# Reading a minibinder's interface with a universal stress protein

The starting design is a 63-residue, three-helix minibinder that lies against its target mainly through helices 1 and 3. The target is a universal stress protein family protein from Pseudomonadota, possibly a single domain of it.

Target sequence: MYFKNLLVAVDGSDHAMKALELAVQLEDKFDSNLHILSVYRHYGMFESSHSLVRPRQELAGPDEALRQIAQEIVDMAAKRAEELGATGIKKVVKRGKAARTILEYSKDKGIDCIVMGKRGIGDGGGGLLGSTSNRVATLAHCTCITVK

Starting binder: DSPLMRKFVKKVTGASRAGDVKALKKTLKEMQKALKKIDPKDHEEAYDLKMMIRAAKIMLAQQ

Structure prediction before any mutation:
């Protein structure tokens, strides 16, 4: 069965929101399970033993702030999807490299269609696929739709 | 990571560990200035810097 388990990857860009809108239409037509995923990056220099190194100060670490941004992106995308009529949305935040994490999550959860924007926030203009969407489209074992 | 991003990640992480709000505010201003100077073709570096700027703002808002 096509479009049983849909994944839309979101990063807060306009292209990602257009991808979400298409994913909701597919969800409606096929009674799909819709997964909304945002991936936040780990920048190698974040503390790895935070509980031992920051006992006296309450200033949040940058890793937790990045997680919060990804959560806000997913929450806003889910709210938009619900406004468009989607139901049964699964919100997912993951830490890692975007393309790799999208591919791994898709395999682990039996995603049969990945929907994503043609370009993300970190990509330039010029009509080319963004690096994440290009890598996902190349390596995915399921249908991948890139939305302009 | 670029040399620029390694510098700013170190400063933000250091300010966090020290609880140094003043250092974090200074680093935020430096990152915003650096973002304006990034070559438009360096899309990945600009994205990384924008995300660190947003992270620093969240860290400050929680003080």
């Amino acid at each position: 069965m096509y479009f049983k388990n849909l994944l839309v990857a979101v990063d807060g860009s306009d292209h990602a929101m257009k991808a979400l809108e298409l994913a909701v239409q597919l969800e409606d037509k096929f009674d799909s399970n819709l997964h909304i995923l945002s991936v936040y990056r780990h920048y190698g220099m974040f503390e790895s033993s935070h509980s031992l190194v920051r006992p006296r100060q309450e200033l949040a670490g940058p890793d937790e702030a990045l997680r919060q941004i990804a959560q806000e992106i997913v929450d806003m995308a889910a709210k938009r999807a619900e406004e468009l009529g989607a139901t049964g949305i699964k919100k997912v935040v993951k830490r890692g490299k975007a393309a790799r994490t999208i591919l791994e999550y898709s395999k682990d959860k039996g995603i049969d269609c990945i929907v994503m924007g043609k370009r993300g926030i970190g990509d330039g203009g010029g009509g080319l696929l963004g690096s994440t969407s290009n890598r996902v489209a190349t390596l995915a074992h399921c249908t991948c739709i890139t939305v302009k | 990571d670029s040399p620029l991003m390694r510098k700013f990640v170190k400063k933000v992480t250091g300010a966090s560990r020290a609880g140094d709000v003043k250092a974090l505010k200074k680093t935020l201003k430096e990152m915003q200035k650096a973002l304006k100077k990034i070559d438009p073709k360096d899309h990945e570096e600009a994205y990384d810097l924008k995300m660190m700027i947003r992270a620093a703002k969240i860290m400050l808002a929680q003080q």

The binder's helix 1 rests on the target's Tyr43, Met45, Phe46 and Pro62. Helix 3 runs from the target's Arg41 and the loop around Gly122 to a helical patch of Ala65, Leu66 and Ile69, while helix 2 reaches the target's Leu59.

Every structure and binding change here is a computer prediction, and none has been observed in an experiment. Each candidate adds mutations to the current lead, the best binder so far, which at first is the starting design.

## The middle of helix 3 and its neighbors

Judged against the current lead, A15G with A55V is predicted to bind far more weakly. The binder's Ala15 only grazes the target's Leu59, while Ala55 sits against the target's Leu66. The candidate has no reliable modelled position, so its contacts are unknown. Glycine may loosen helix 1, or branched valine may crowd a space suited to alanine.

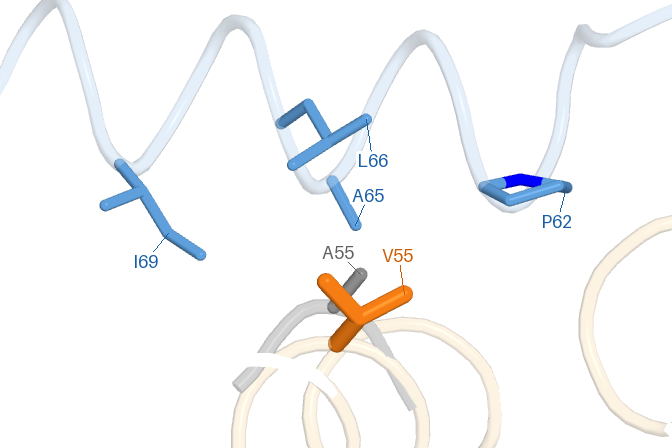
A55V near the target's Pro62, Ala65, Leu66 and Ile69, with the old side chain gray, the new one orange and target residues blue. The close-ups each come from a single predicted structure, whose polar contacts are dashed; the description keeps to bonds found in a majority of the models.

The candidate with R17A, D20V and A55L is a large predicted regression, again without a dependable placement. The binder's Arg17 and Asp20 have only glancing contacts to give up. Leucine is bulkier still than valine, which fits the idea of limited room at position 55, though neither substitution is tested alone.

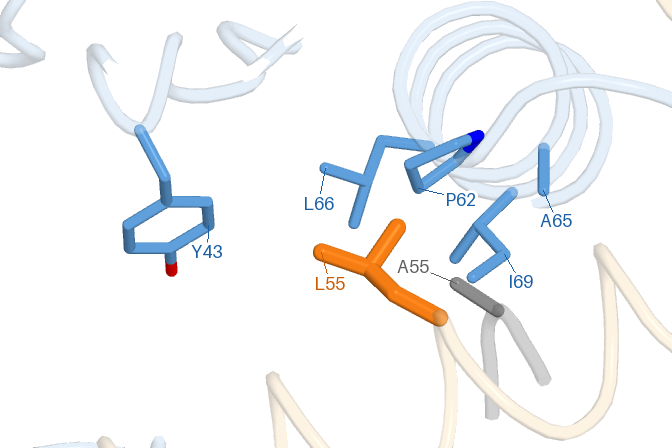
A55L laid onto the earlier design's pose, beside the target's Tyr43, Pro62, Ala65, Leu66 and Ile69.

Carrying R17N, L24F and M52K, the binder is expected to be much weaker, and no convincing complex emerges. In the lead, Leu24 leans on the target's Leu59 and Met52 on the target's Tyr43. Phenylalanine adds bulk to the first contact and lysine brings charge to the second. Either could plausibly matter more than changing the lightly engaged Arg17.

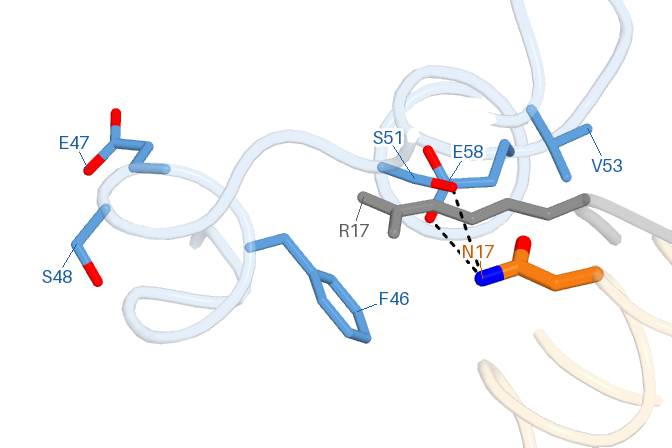
R17N near the target's Phe46, Glu47, Ser48, Ser51, Val53 and Glu58.

## Around the target's Arg41 and Tyr43

E44Y with D48V sharply diminishes predicted binding and leaves the binder's placement uncertain. Its Glu44 merely skims the target's Arg41 and Gly122. Asp48, however, forms a salt bridge with that arginine and hydrogen-bonds to the target's Tyr43. Valine can do neither, making it the likelier cause.

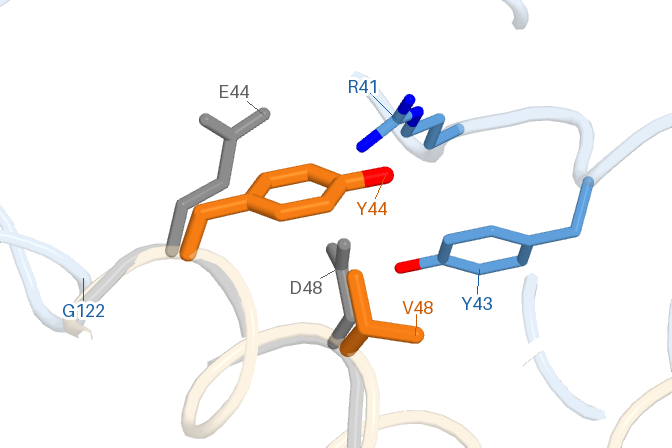
E44Y and D48V laid onto the earlier design's pose, with the target's Arg41, Tyr43 and Gly122.

For E44R, R54E and Q63S, the prediction is essentially no change, and the lead stays. The binder's new Arg44 makes a backbone-to-backbone hydrogen bond with the target's Gly122. Meanwhile, Glu54 and Ser63 retain only a light touch on the target's Ile69 and Leu59, respectively. These positions may be tolerant, or a small gain may offset small losses.

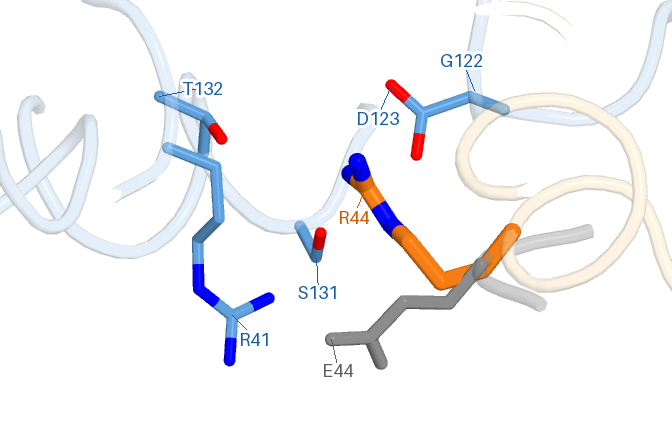
E44R beside the target's Arg41, Gly122, Asp123, Ser131 and Thr132.

With D1S and M52K, the binder is predicted to be far weaker and has no trustworthy pose. Serine removes the charge that pairs the binder's Asp1 with the target's Arg41. Lysine again replaces the methionine against the target's Tyr43. The repeat suggests that position 52 prefers a nonpolar side chain, but the lost salt bridge could also contribute.

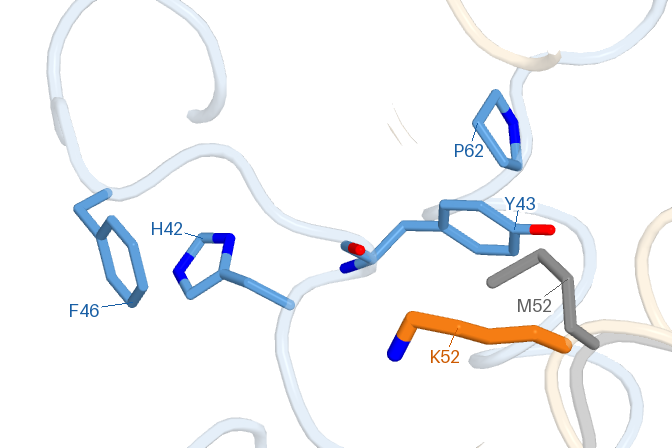
M52K among the target's His42, Tyr43, Phe46 and Pro62.

## Along helix 3 and the target's Leu59 loop

Set against the lead, A15R, Y47K and M59T greatly reduce predicted binding, and the model cannot settle on a complex. The binder's Tyr47 covers the target's Ile121 and Gly122, and Met59 lies along the target's Ala60 to Pro62. Lysine lacks the flat ring and threonine lacks the reach, so both contacts may suffer. Arginine also adds considerable bulk at binder position 15.

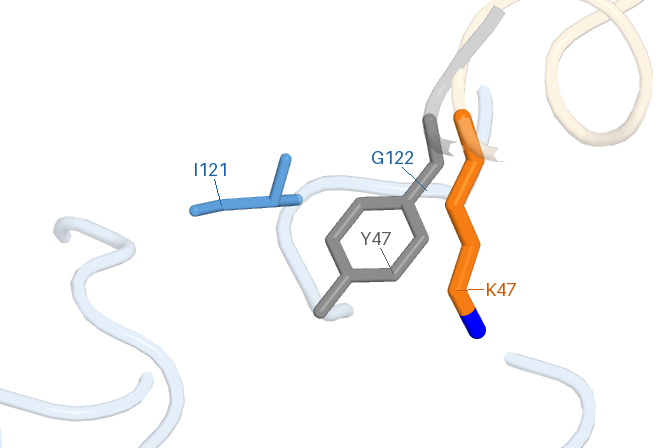
Y47K laid onto the earlier design's pose, next to the target's Ile121 and Gly122.

The combination of D20V, M51I and Q63H is a steep predicted step down, with no credible binding geometry. In the lead, Met51 rests against the target's Leu66 and Ile69, while Gln63 and, faintly, Asp20 meet the target's Leu59. Isoleucine is nonpolar too, but it branches near the backbone and may fit less easily than flexible methionine. The other mutations could share the blame.

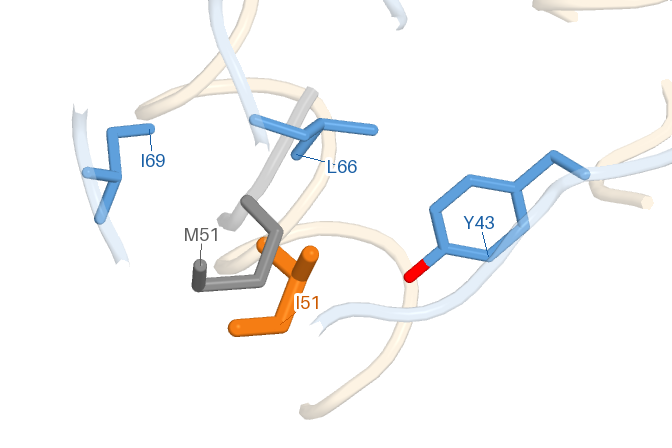
M51I laid onto the earlier design's pose, facing the target's Tyr43, Leu66 and Ile69.

Bearing S16I, H43T and Q62Y, the binder is expected to hold much less well, and its position is unresolved. The lead's Ser16 hydrogen-bonds to the target backbone at Leu59 and Ala60, which isoleucine's side chain cannot do. Its His43 meets the target's Asp123 and Gly124, and its Gln62 hydrogen-bonds to the target's Gln68. With all these polar contacts disturbed together, no single cause stands out.

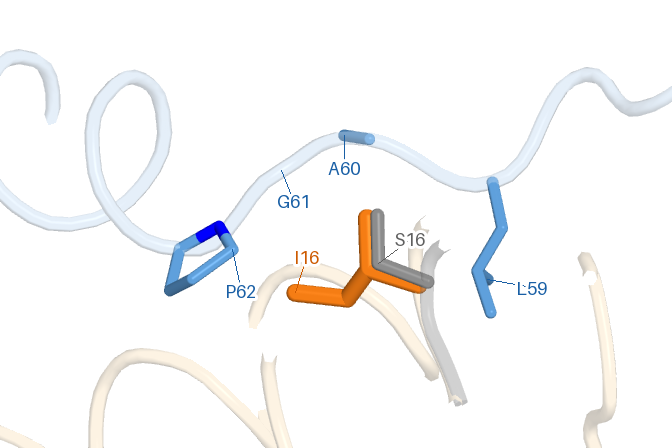
S16I laid onto the earlier design's pose, by the target's Leu59, Ala60, Gly61 and Pro62.

A15R, V21I and D48V together give far poorer predicted binding than the lead, with no secure placement. The binder's Ala15 and Val21 are at the fringe of the target's Leu59. Valine at 48 once more removes the acid facing the target's Arg41, a reasonable suspect, although A15R is also making a repeat appearance.

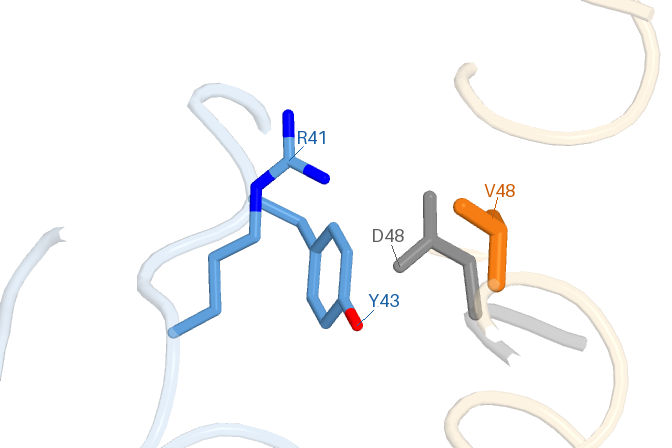
D48V laid onto the earlier design's pose, opposite the target's Arg41 and Tyr43.

For L24H, E44S and M51Q, the model predicts a plain regression and a shifted pose. The binder's His24 loses leucine's contact with the target's Leu59, Gln51 only brushes the target's Leu66 and Ile69, and Ser44 grazes the target's Ser131. The binder gains a hydrogen bond from His43 to the target's Asp123 but loses Ser16's bonds to the target backbone. Putting polar groups against nonpolar surfaces probably accounts for some of the cost.

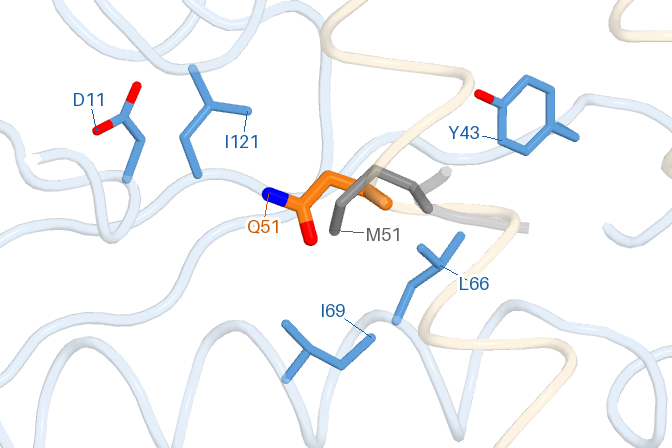
M51Q among the target's Asp11, Tyr43, Leu66, Ile69 and Ile121.

## Helix 1 and the start of helix 3

Carrying T13S, H43K and A61K, the binder is predicted to be stronger, and it becomes the current lead. Its Ser13 touches the target's Met45 and Phe46 lightly, where threonine pressed on Phe46. Lys43 keeps histidine's contact with the target's Asp123 but not Gly124, and position 61 has no steady contact before or after. A positive charge near that aspartate may help, but the contacts, which thin out overall, do not explain the gain.

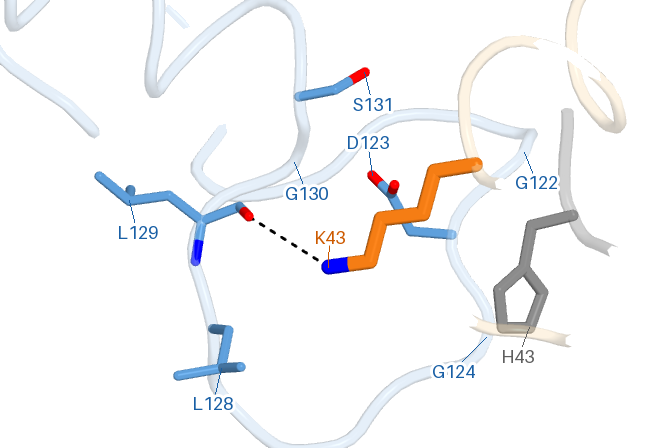
H43K beside the target's Gly122, Asp123, Gly124 and Leu128 to Ser131.

Judged against this lead, R17D with D48E improves predicted binding, and both mutations carry forward. The binder's Arg17 only skimmed the target's Gln57, whereas Asp17 forms a salt bridge and a backbone hydrogen bond with the target's Arg54. Glu48 preserves the salt bridge to the target's Arg41 with a longer side chain. The binder's Ser16 and Val21 also settle against the target's Pro62 and Leu59, respectively. The new charge pair is an appealing explanation, though the mutations are not separated.

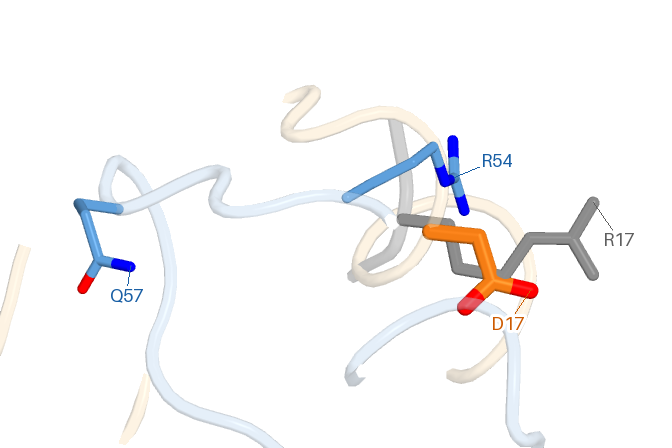
R17D with the target's Arg54 and Gln57.

The candidate with S13D, K41R and R54K is a predicted step back. In the current lead's model, Ser13 hydrogen-bonds to the backbone of the target's Met45, and the binder's Arg54 pairs with the target's Glu72. Asp13 and Lys54 keep the nonpolar contacts but lose these polar ones. Binder position 41 stays clear of the target. Aspartate normally cannot donate a hydrogen bond as serine does, which may explain part of the decline.

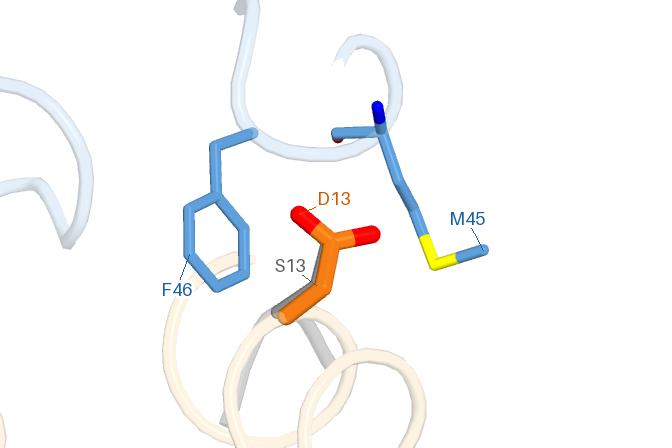
S13D against the target's Met45 and Phe46.

## Both ends of helix 3

With M59A and Q63L, the binder is expected to be far weaker than the lead, and its docking becomes uncertain. Its Gln63 is by now only lightly engaged with the target's Gln57 and Glu58, but Met59 rests on the target's Pro62. Alanine, like threonine earlier, may be too short to cover that ring.

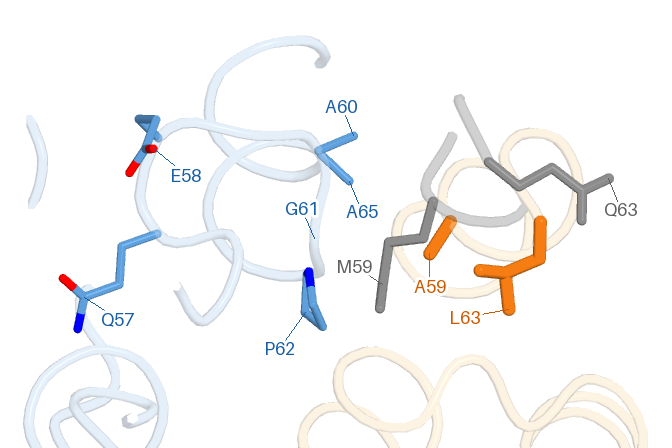
M59A and Q63L near the target's Gln57, Glu58, Ala60, Gly61, Pro62 and Ala65.

D20N with E44L leaves predicted binding about the same, so neither is kept. Before and after, binder position 20 just reaches the target's Leu59, and position 44 just reaches the target's Ser131. Both acids appear to be dispensable at these edges of the interface.

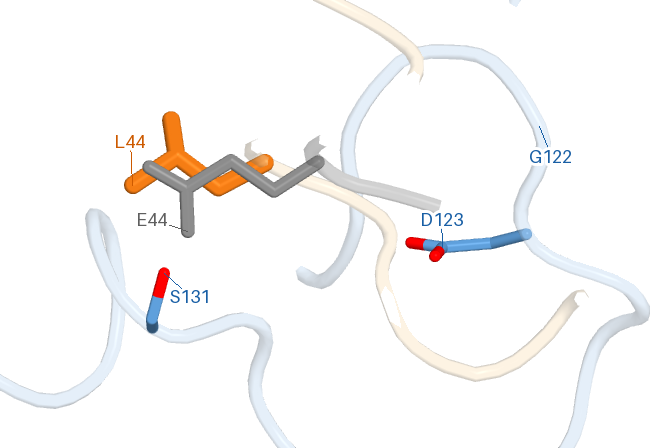
E44L near the target's Gly122, Asp123 and Ser131.

For E48L, M51F and L60F, the prediction is a severe regression with no well-defined complex. Leucine removes the binder's salt bridge from position 48 to the target's Arg41, as valine did. The binder's Met51 lightly touches the target's Leu66 and Ile69, and its Leu60 grazes the target's Leu59. Rigid phenylalanine rings might crowd either site.

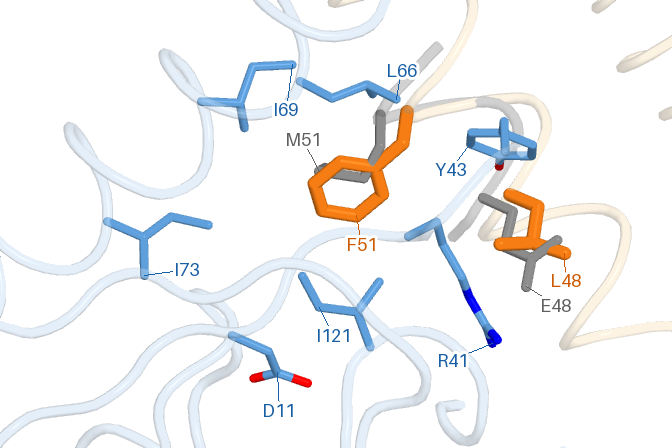
M51F and E48L among the target's Asp11, Arg41, Tyr43, Leu66, Ile69, Ile73 and Ile121.

## Helix 1 at the target's Met45 and Phe46

Carrying S13L and A18D, the binder is predicted to be weaker than the lead. Its Leu13 adds contact with the target's Pro62 but gives up the hydrogen bond to the target's Met45. The binder's Val12 and Met52 lose the target's Phe46, as though the larger leucine displaces them, while Ser16 and Met59 gain contact with the target's Ala60. Asp18 finds no salt bridge and loses alanine's faint contact with the target's Arg54, so a nearby opposite charge is apparently not enough.

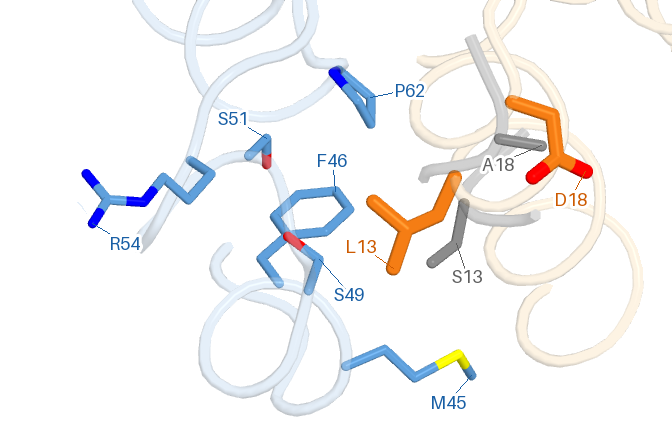
S13L and A18D near the target's Met45, Phe46, Ser49, Ser51, Arg54 and Pro62.

## What the target asks of a binder

The best design overall carries T13S, R17D, H43K, D48E and A61K. It is predicted to bind far better than the starting design, and its interface is modelled with confidence.

Final binder: DSPLMRKFVKKVSGASDAGDVKALKKTLKEMQKALKKIDPKDKEEAYELKMMIRAAKIMLKQQ

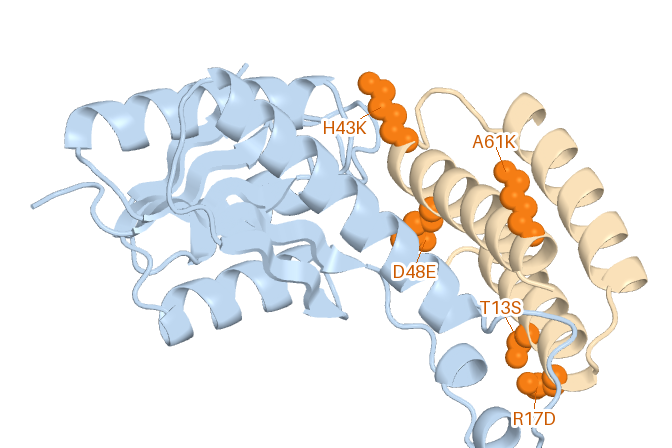
The whole final complex, with the target pale blue, the binder pale orange and side chains that differ from the start as orange spheres.

Because mutations always come in groups, preferences at single positions are inferences. The predictions favor a close-fitting nonpolar center. The binder's Val9, Val12 and Met52 cover the target's Tyr43 and Phe46 region, Met59 covers Pro62, and Val21 and Leu24 meet Leu59. A small Ala55 and a larger Ile58 sit against the target helix bearing Ala65, Leu66 and Ile69.

Around that center, they favor acids at binder positions 1 and 48 for the target's Arg41, and at 17 for the target's Arg54. A small hydrogen-bond donor suits binder position 13, beside the backbone of the target's Met45. The best design also places Lys43 by the target's Asp123, Tyr47 by Asp11 and Arg54 by Glu72. Binder position 44 looks comparatively permissive.

On the binder, the predictions argue against a nonpolar residue at 48, lysine at 52, extra bulk at 55, a short side chain at 59, and aspartate or leucine at 13. They also favor keeping flexible methionine at 51, since every candidate that replaces it fares worse.